Scientist: The target is the YkgJ family cysteine cluster protein from Novosphingobium, possibly just one domain of it.

Target sequence: MSAAAPDLTLESRLCLACGLCCDGTLYEDAKIREDEISDVESIGLTTSRNAQGHPTFAFACHYLDGACCTRYEQWRPSVCSKFFCRVQQRARAGELTEGQALEKIAAARQLVTEVKAVLPDGMPIVEARHHFTRIAARQPDLSPIEARFAVKMFVLERFLDLEFRKADKGHLPAASTSSTPA

Starting nanobody, numbered sequentially along the chain: QVQLVESGGGLVQTGDSLRLSCAASGRTFNAYFMGWFRQAPGKERELVAAIVWDDQFPYYADFAKGRFTISRDNAKNMLYLRMSSLKPEDTAVYYCAAFVVDEENGGNKGTDYWGQGTQVTVSS

Structure prediction before any mutation:
Amino acid sequence: MSAAAPDLTLESRLCLACGLCCDGTLYEDAKIREDEISDVESIGLTTSRNAQGHPTFAFACHYLDGACCTRYEQWRPSVCSKFFCRVQQRARAGELTEGQALEKIAAARQLVTEVKAVLPDGMPIVEARHHFTRIAARQPDLSPIEARFAVKMFVLERFLDLEFRKADKGHLPAASTSSTPA
Amino acid sequence: QVQLVESGGGLVQTGDSLRLSCAASGRTFNAYFMGWFRQAPGKERELVAAIVWDDQFPYYADFAKGRFTISRDNAKNMLYLRMSSLKPEDTAVYYCAAFVVDEENGGNKGTDYWGQGTQVTVSS
Repeated sequence: MSAAAPDLTLESRLCLACGLCCDGTLYEDAKIREDEISDVESIGLTTSRNAQGHPTFAFACHYLDGACCTRYEQWRPSVCSKFFCRVQQRARAGELTEGQALEKIAAARQLVTEVKAVLPDGMPIVEARHHFTRIAARQPDLSPIEARFAVKMFVLERFLDLEFRKADKGHLPAASTSSTPA
Repeated sequence: QVQLVESGGGLVQTGDSLRLSCAASGRTFNAYFMGWFRQAPGKERELVAAIVWDDQFPYYADFAKGRFTISRDNAKNMLYLRMSSLKPEDTAVYYCAAFVVDEENGGNKGTDYWGQGTQVTVSS
């Protein structure tokens, strides 16, 4: 990630420092437009349909390397360039400085690290919300490690809802039909 | 349907202690994941402390460690926050929060419940 790139917007610099959409922390999948399905598949992403019939692709995205999208300068589904989380929107609106926005990103990433430390071995972060759901019905029979996971997940999810998510916790909404560079 | 009602706020002086209570109603209390949050004037709502079903694994924000204690009484359907060594910076509306997962309606979906809040004012 280059901070000196002359054409990077504030929103782009924040996205490339974050990675929490693409790794499945904030959202499980992204909705795409019907007219993008072939293009999304042409770059090796598998499409599906949700329960409402909307086309999607799942996170974690294999183009994510650390916090950075390796296709950032190439064609990407429109949602990848047109969606802005609440942190990005507030920074663009001047409600947060770039430094304040990066502090929120760092706080979220630290909470993710804490959750990962108590997830079952080999479970990716995108599965954490499903795991949380499964163990929620088993109180008070949780093991000590499951209880630690549950409290850290509760904290992470509340922080993400308050700071990052708009309305749809589990699914990144489709980009509008407004123009998207291809 | 879940309802959360906070009580115990008020005006206190620097150094005082105060205990907040949150009465929960509705579903079986031991299915709730619960926490305390606060919002000071002009600031964003922030976590204070969180707890699952027992007292062994509480989570605390840094400003709360060593001063605040979260606990729950599952038999009485109560969540508590004992605050000691209060400072003017602790002045805020304190909210009880719960998350209840609805496994029958879509797996990962759940419902957030918030109380209406109780005001804590700490004078110098």

Colleague: All the structures and outcomes here are predictions from a structural model, plausible but never checked by measurement.

Scientist: The first trial is A50D in the binder's CDR2, where the alanine rests against the target's F154. What happens?

Colleague: Predicted binding is greatly reduced, and the model cannot place the binder with confidence. Burying a charge against an aromatic ring is probably costly, so the starting sequence remains the working design.

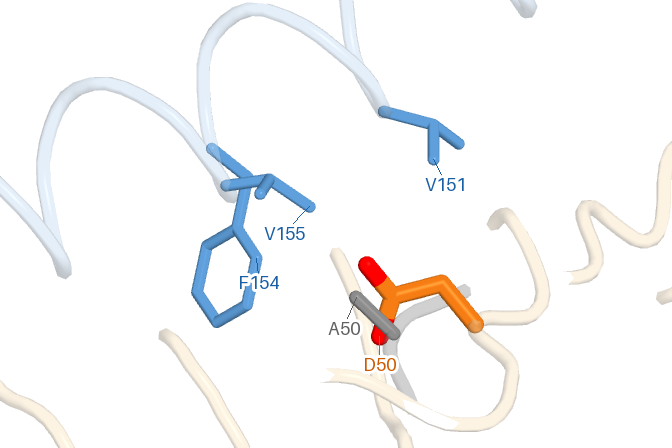
A50D beside target V151, F154 and V155, with the old side chain gray, the new one orange and target residues blue. Dashes in these pictures mark polar contacts in a single prediction; the discussion ignores those that don't recur across predictions.

Scientist: What about F99D in CDR3? That phenylalanine lies against the target's F132 and F154.

Colleague: It ranks worse, so F99 stays. The aspartate still touches F154 and forms a salt bridge with target R158, but loses F132. The ion pair apparently cannot make up for the aromatic packing.

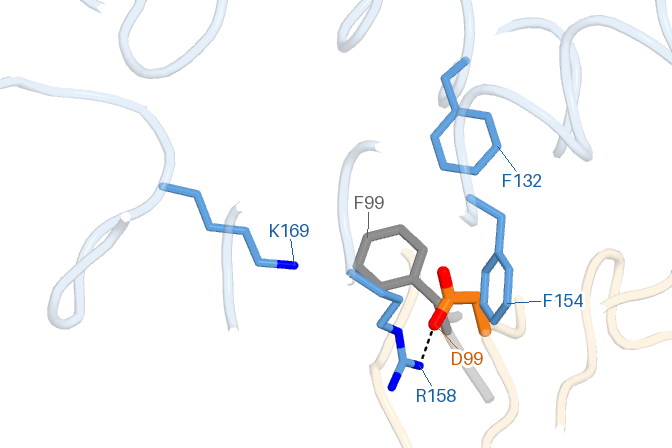
F99D with target F132, F154, R158 and K169.

Scientist: Next is G35L/F99T/K109D. In CDR1, G35 grazes target F154. In CDR3, F99 contacts F132 and F154, while K109 has no steady partner.

Colleague: This is predicted to bind far worse and is dropped. No reliable pose emerges. Crowding at 35 or losing the ring at 99 could contribute, but the substitutions cannot be separated.

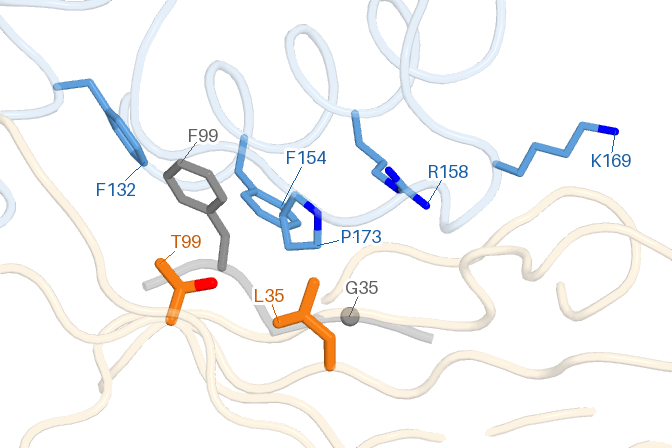
F99T and G35L with target F132, F154, R158, K169 and P173.

Scientist: And I51V/F57Y/Y59F, all in CDR2? I51 brushes target V151, F57 lies on P144, A147 and R148, and Y59 covers V151 and V155.

Colleague: The modelled interaction gets weaker, so none is kept. V51 and F59 retain the old contacts, while Y57 loses R148. That loss may matter, though this trial does not isolate it.

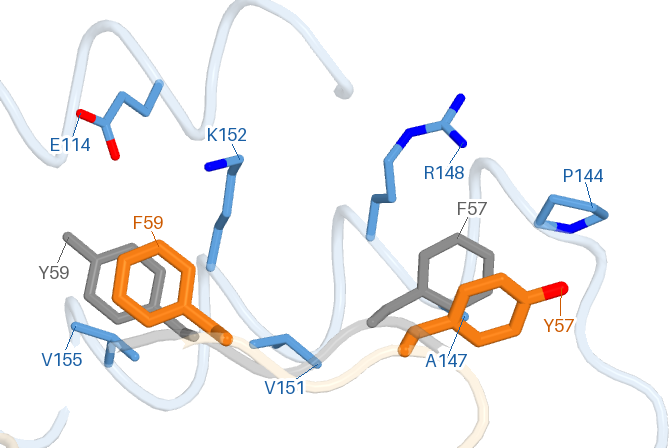
Y59F and F57Y with target E114, P144, A147, R148, V151, K152 and V155.

Scientist: How does D112V fare? This CDR3 aspartate forms a salt bridge with target R158, but also sits near the like-charged D161.

Colleague: It ranks far worse, and D112 stays. The pose shifts, the valine only grazes target L172, and binder V52 loses target A150. The salt bridge seems worth more than any relief from repulsion.

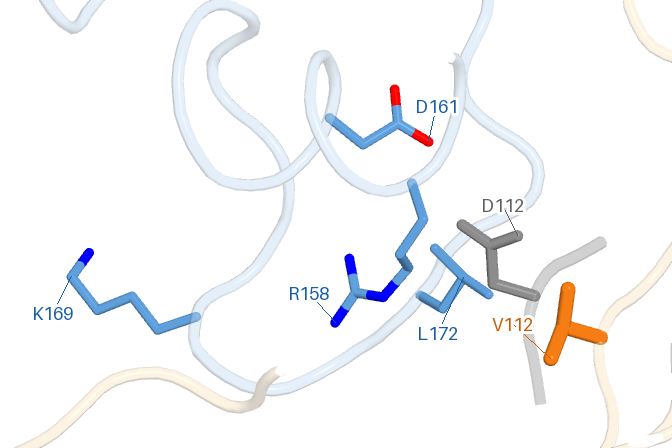
D112V with target R158, D161, K169 and L172.

Scientist: Then F33L in CDR1, where the ring touches the target's F132, A136, Q139, A150 and F154?

Colleague: Predicted binding is reduced, so it is set aside. Leucine gains V151 but gives up A136 and Q139. The binder shifts, bringing its Y32 onto target A136 and L142, while its F37, V52 and F57 each lose packing. That rearrangement may cost more than it returns.

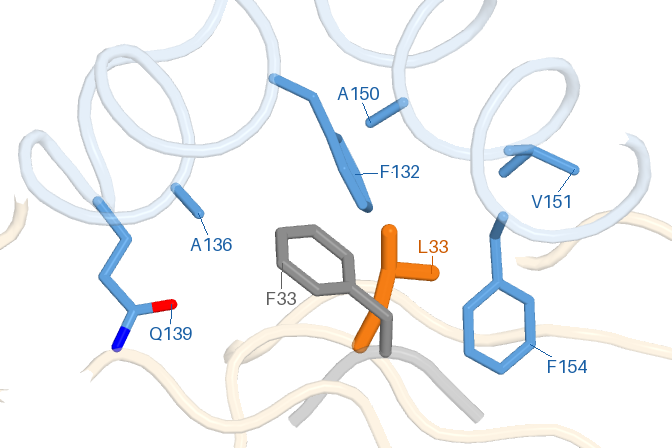
F33L with target F132, A136, Q139, A150, V151 and F154.

Scientist: What does Y59M do, given that this CDR2 tyrosine covers target V151 and V155?

Colleague: Predicted binding is improved, and this becomes the working design. Methionine keeps both valines and adds target K152, although binder F37 loses L162. A flexible, nonpolar chain probably follows this helix surface better than a rigid ring.

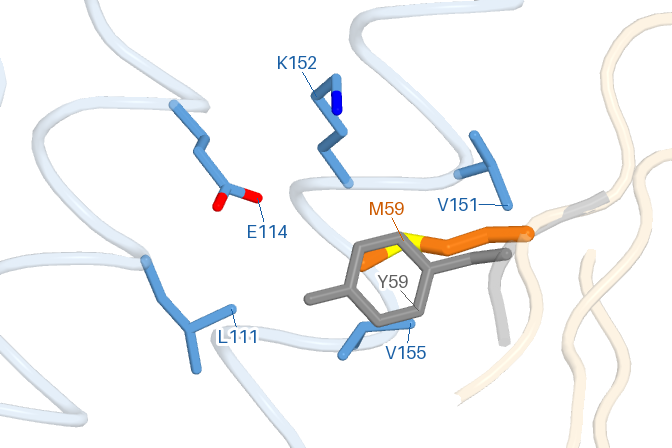
Y59M with target L111, E114, V151, K152 and V155.

Scientist: On that background, what about Y32F? The CDR1 tyrosine only skims target Q139.

Colleague: It is predicted to bind worse and is not kept. In a shifted pose, F32 settles against target F132, I135, A136, Q139, L142 and A150, but the binder's F33 loses F132, A136 and Q139. The neighboring rings appear to compete for the same surface.

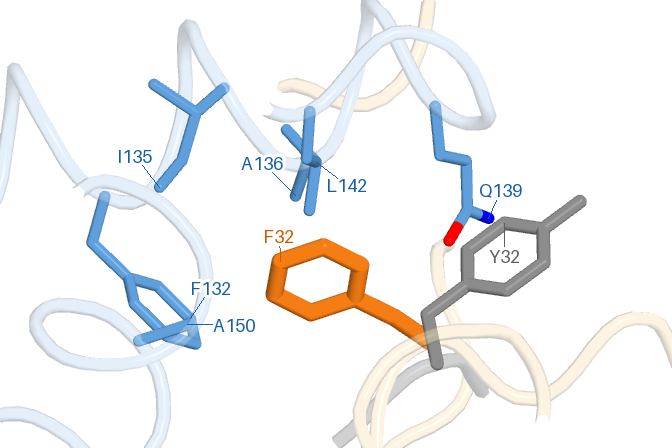
Y32F with target F132, I135, A136, Q139, L142 and A150.

Scientist: Now D112V with M59 in place. Here the aspartate pairs with target R158 and K169, still close to D161.

Colleague: The modelled interaction gets much weaker, with no dependable placement, so D112 stays. Valine cannot pair with either positive residue, which likely explains why it suffers on both backgrounds.

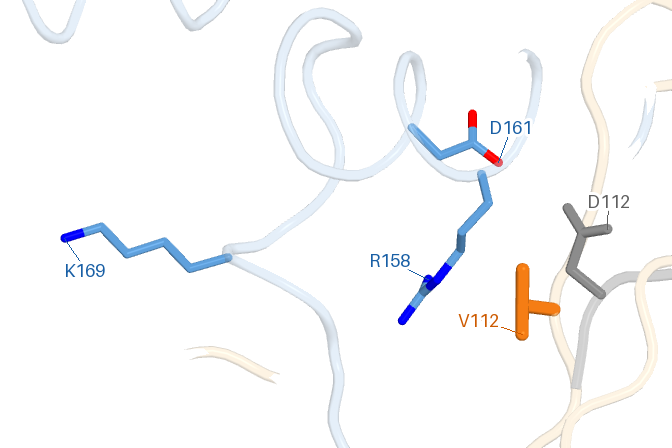
D112V with target R158, D161 and K169.

Scientist: And Y32H/I51F/F57E? Y32 and I51 lightly touch target Q139 and V151 respectively, and F57 rests on P144, A147 and R148.

Colleague: Predicted binding is sharply reduced, and the set is discarded. The pose is too uncertain to read contacts from. Glutamate may suit the proline and alanine surface poorly, but either of the other substitutions could be responsible.

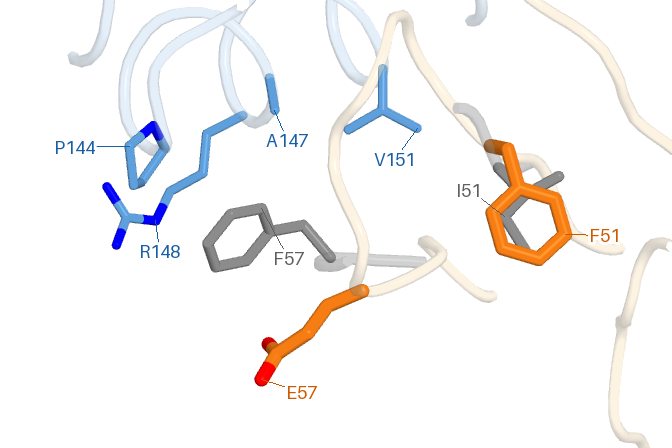
F57E and I51F laid onto the earlier design's pose, with target P144, A147, R148 and V151.

Scientist: What about K109Y in CDR3, where the lysine just reaches target T133?

Colleague: That ranks worse, leaving the working design as it is. Tyrosine also only grazes T133, and binder F99 loses a contact with target A136. The contacts offer little explanation beyond that.

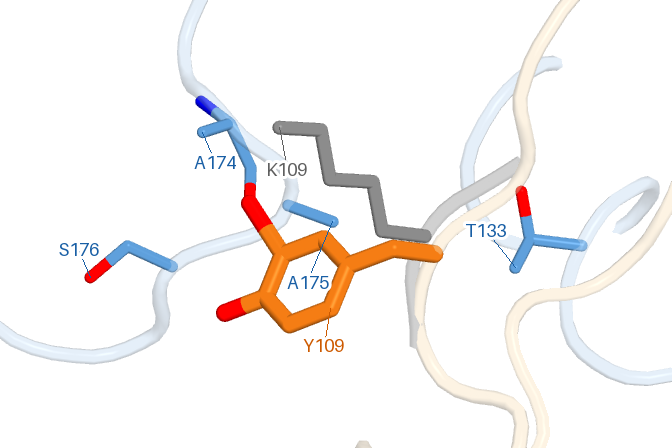
K109Y with target T133, A174, A175 and S176.

Scientist: Next door is G110L. The glycine also brushes target T133.

Colleague: It is predicted to bind much worse, without a trustworthy pose, so G110 stays. Glycine allows backbone shapes that leucine resists, and the loop may need one.

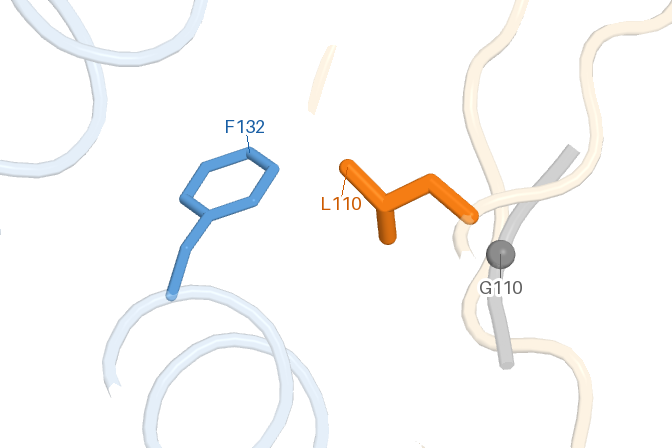
G110L with target F132.

Scientist: How about Y32F/F33V/K109Y? Y32 skims target Q139, F33 contacts F132, A136, Q139, L142, A150 and F154, and K109 grazes T133.

Colleague: The modelled interaction gets stronger, and all three enter the working design. The pose shifts, with F32 on target F132, I135, A136, L142 and A150, and V33 on F132, A150 and F154. Y109 has no steady contact. Binder A98 and Y113 gain backbone hydrogen bonds to target R158.

Scientist: Why, when Y32F and K109Y each rank worse alone?

Colleague: Perhaps the small valine leaves room for the ring at 32, easing their competition. F33V is not tested alone, though, so the credit belongs to the combination.

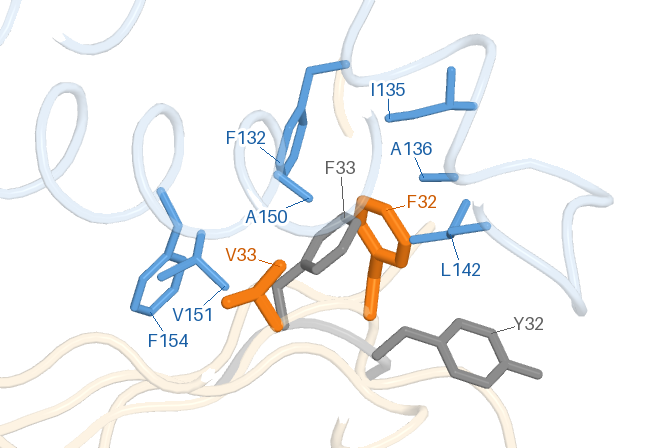
F33V and Y32F with target F132, I135, A136, L142, A150, V151 and F154.

Scientist: What does G110L do in this design, where the glycine has no steady target contact?

Colleague: It ranks far worse and is dropped. Leucine reaches target F132, and some packing is gained elsewhere, but binder A98 loses its hydrogen bond to R158 and V101 loses A136. Both G110L results fit a glycine that matters for loop shape.

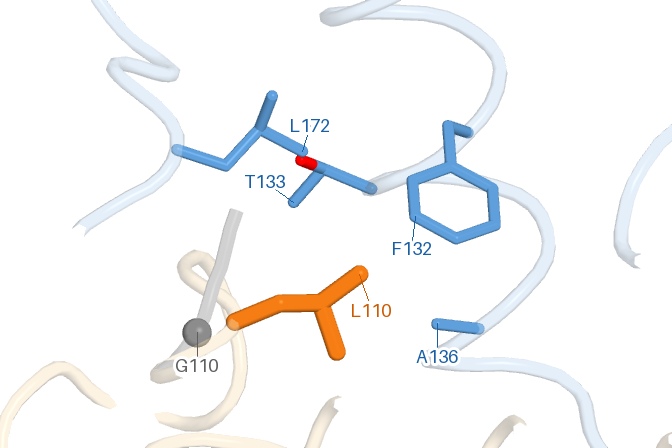
G110L with target F132, T133, A136 and L172.

Scientist: And Y113D in CDR3? The tyrosine has a backbone hydrogen bond with target R158.

Colleague: Predicted binding is reduced, so Y113 stays. Despite its opposite charge, the aspartate makes only glancing contact with R158. The pose shifts, and binder F57, M59 and D112 lose packing against R148, V155 and R158 respectively. The tyrosine may help position the backbone.

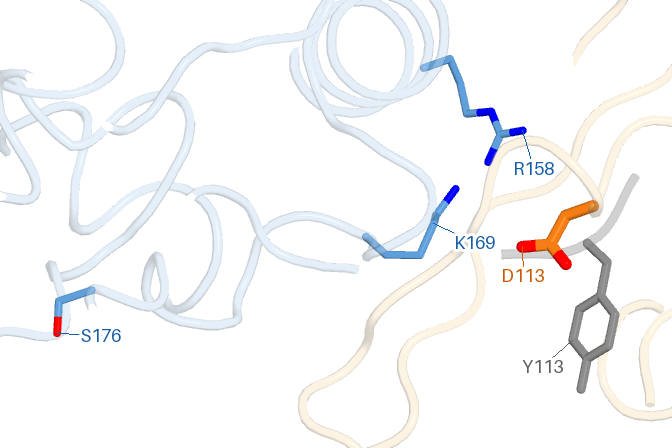
Y113D with target R158, K169 and S176.

Scientist: Then F57V/F99D/N108Q? F57 lies on target P144, A147 and R148, F99 on F132 and F154, and N108 in CDR3 brushes T133.

Colleague: The modelled interaction gets weaker, and none is carried forward. V57 loses P144, and Q108 has no steady partner. D99 touches both target rings and pairs with R158, but the shifted pose loses binder E44's salt bridge to R90, M59's contact with V155 and Y113's hydrogen bond. This agrees with F99D alone, although the blame may be shared.

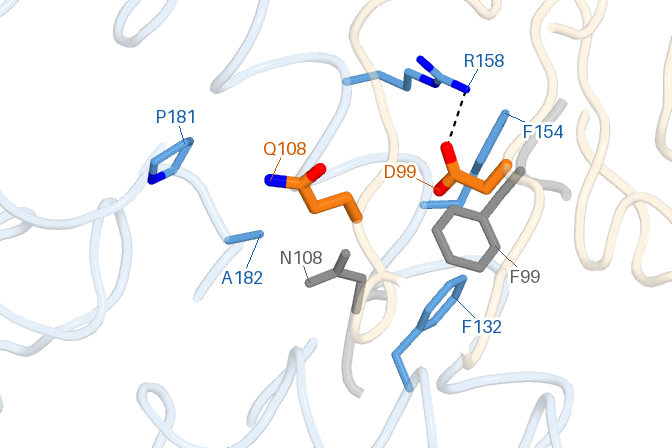
F99D and N108Q with target F132, F154, R158, P181 and A182.

Scientist: Which design comes out best overall?

Colleague: The one carrying Y32F/F33V/Y59M/K109Y. It ranks far better than the start, and its predicted interface is confident.

Final sequence: QVQLVESGGGLVQTGDSLRLSCAASGRTFNAFVMGWFRQAPGKERELVAAIVWDDQFPMYADFAKGRFTISRDNAKNMLYLRMSSLKPEDTAVYYCAAFVVDEENGGNYGTDYWGQGTQVTVSS

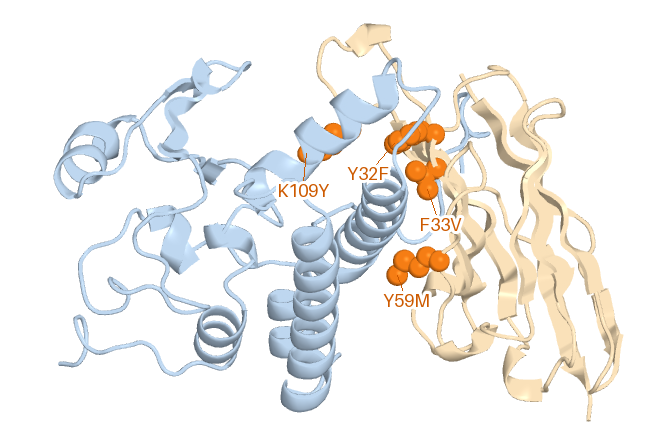
The whole final complex, with the target pale blue, the binder pale orange and side chains that differ from the start as orange spheres.

Scientist: So what does this target want from a binder?

Colleague: The predictions favor nonpolar cover over the target's helical surface around F132, A150 and F154. On the binder, that means phenylalanine at 32 paired with valine at 33, a small uncharged residue at 50 and an aromatic ring at 99. They also favor phenylalanine at 57 against target P144, A147 and R148, and flexible methionine at 59 along V151, K152 and V155.

The main polar anchor is target R158, held by a salt bridge from binder D112 and backbone hydrogen bonds from A98 and Y113. Framework residues contribute too, with binder F37, L47 and W114 supplying packing and E44 pairing with target R90, though none of these is varied.

The predictions disfavor aspartate at binder positions 50, 99 and 113, even where R158 is within reach. They also argue against removing the charge at 112, putting bulk in place of G110, or setting phenylalanines side by side at 32 and 33.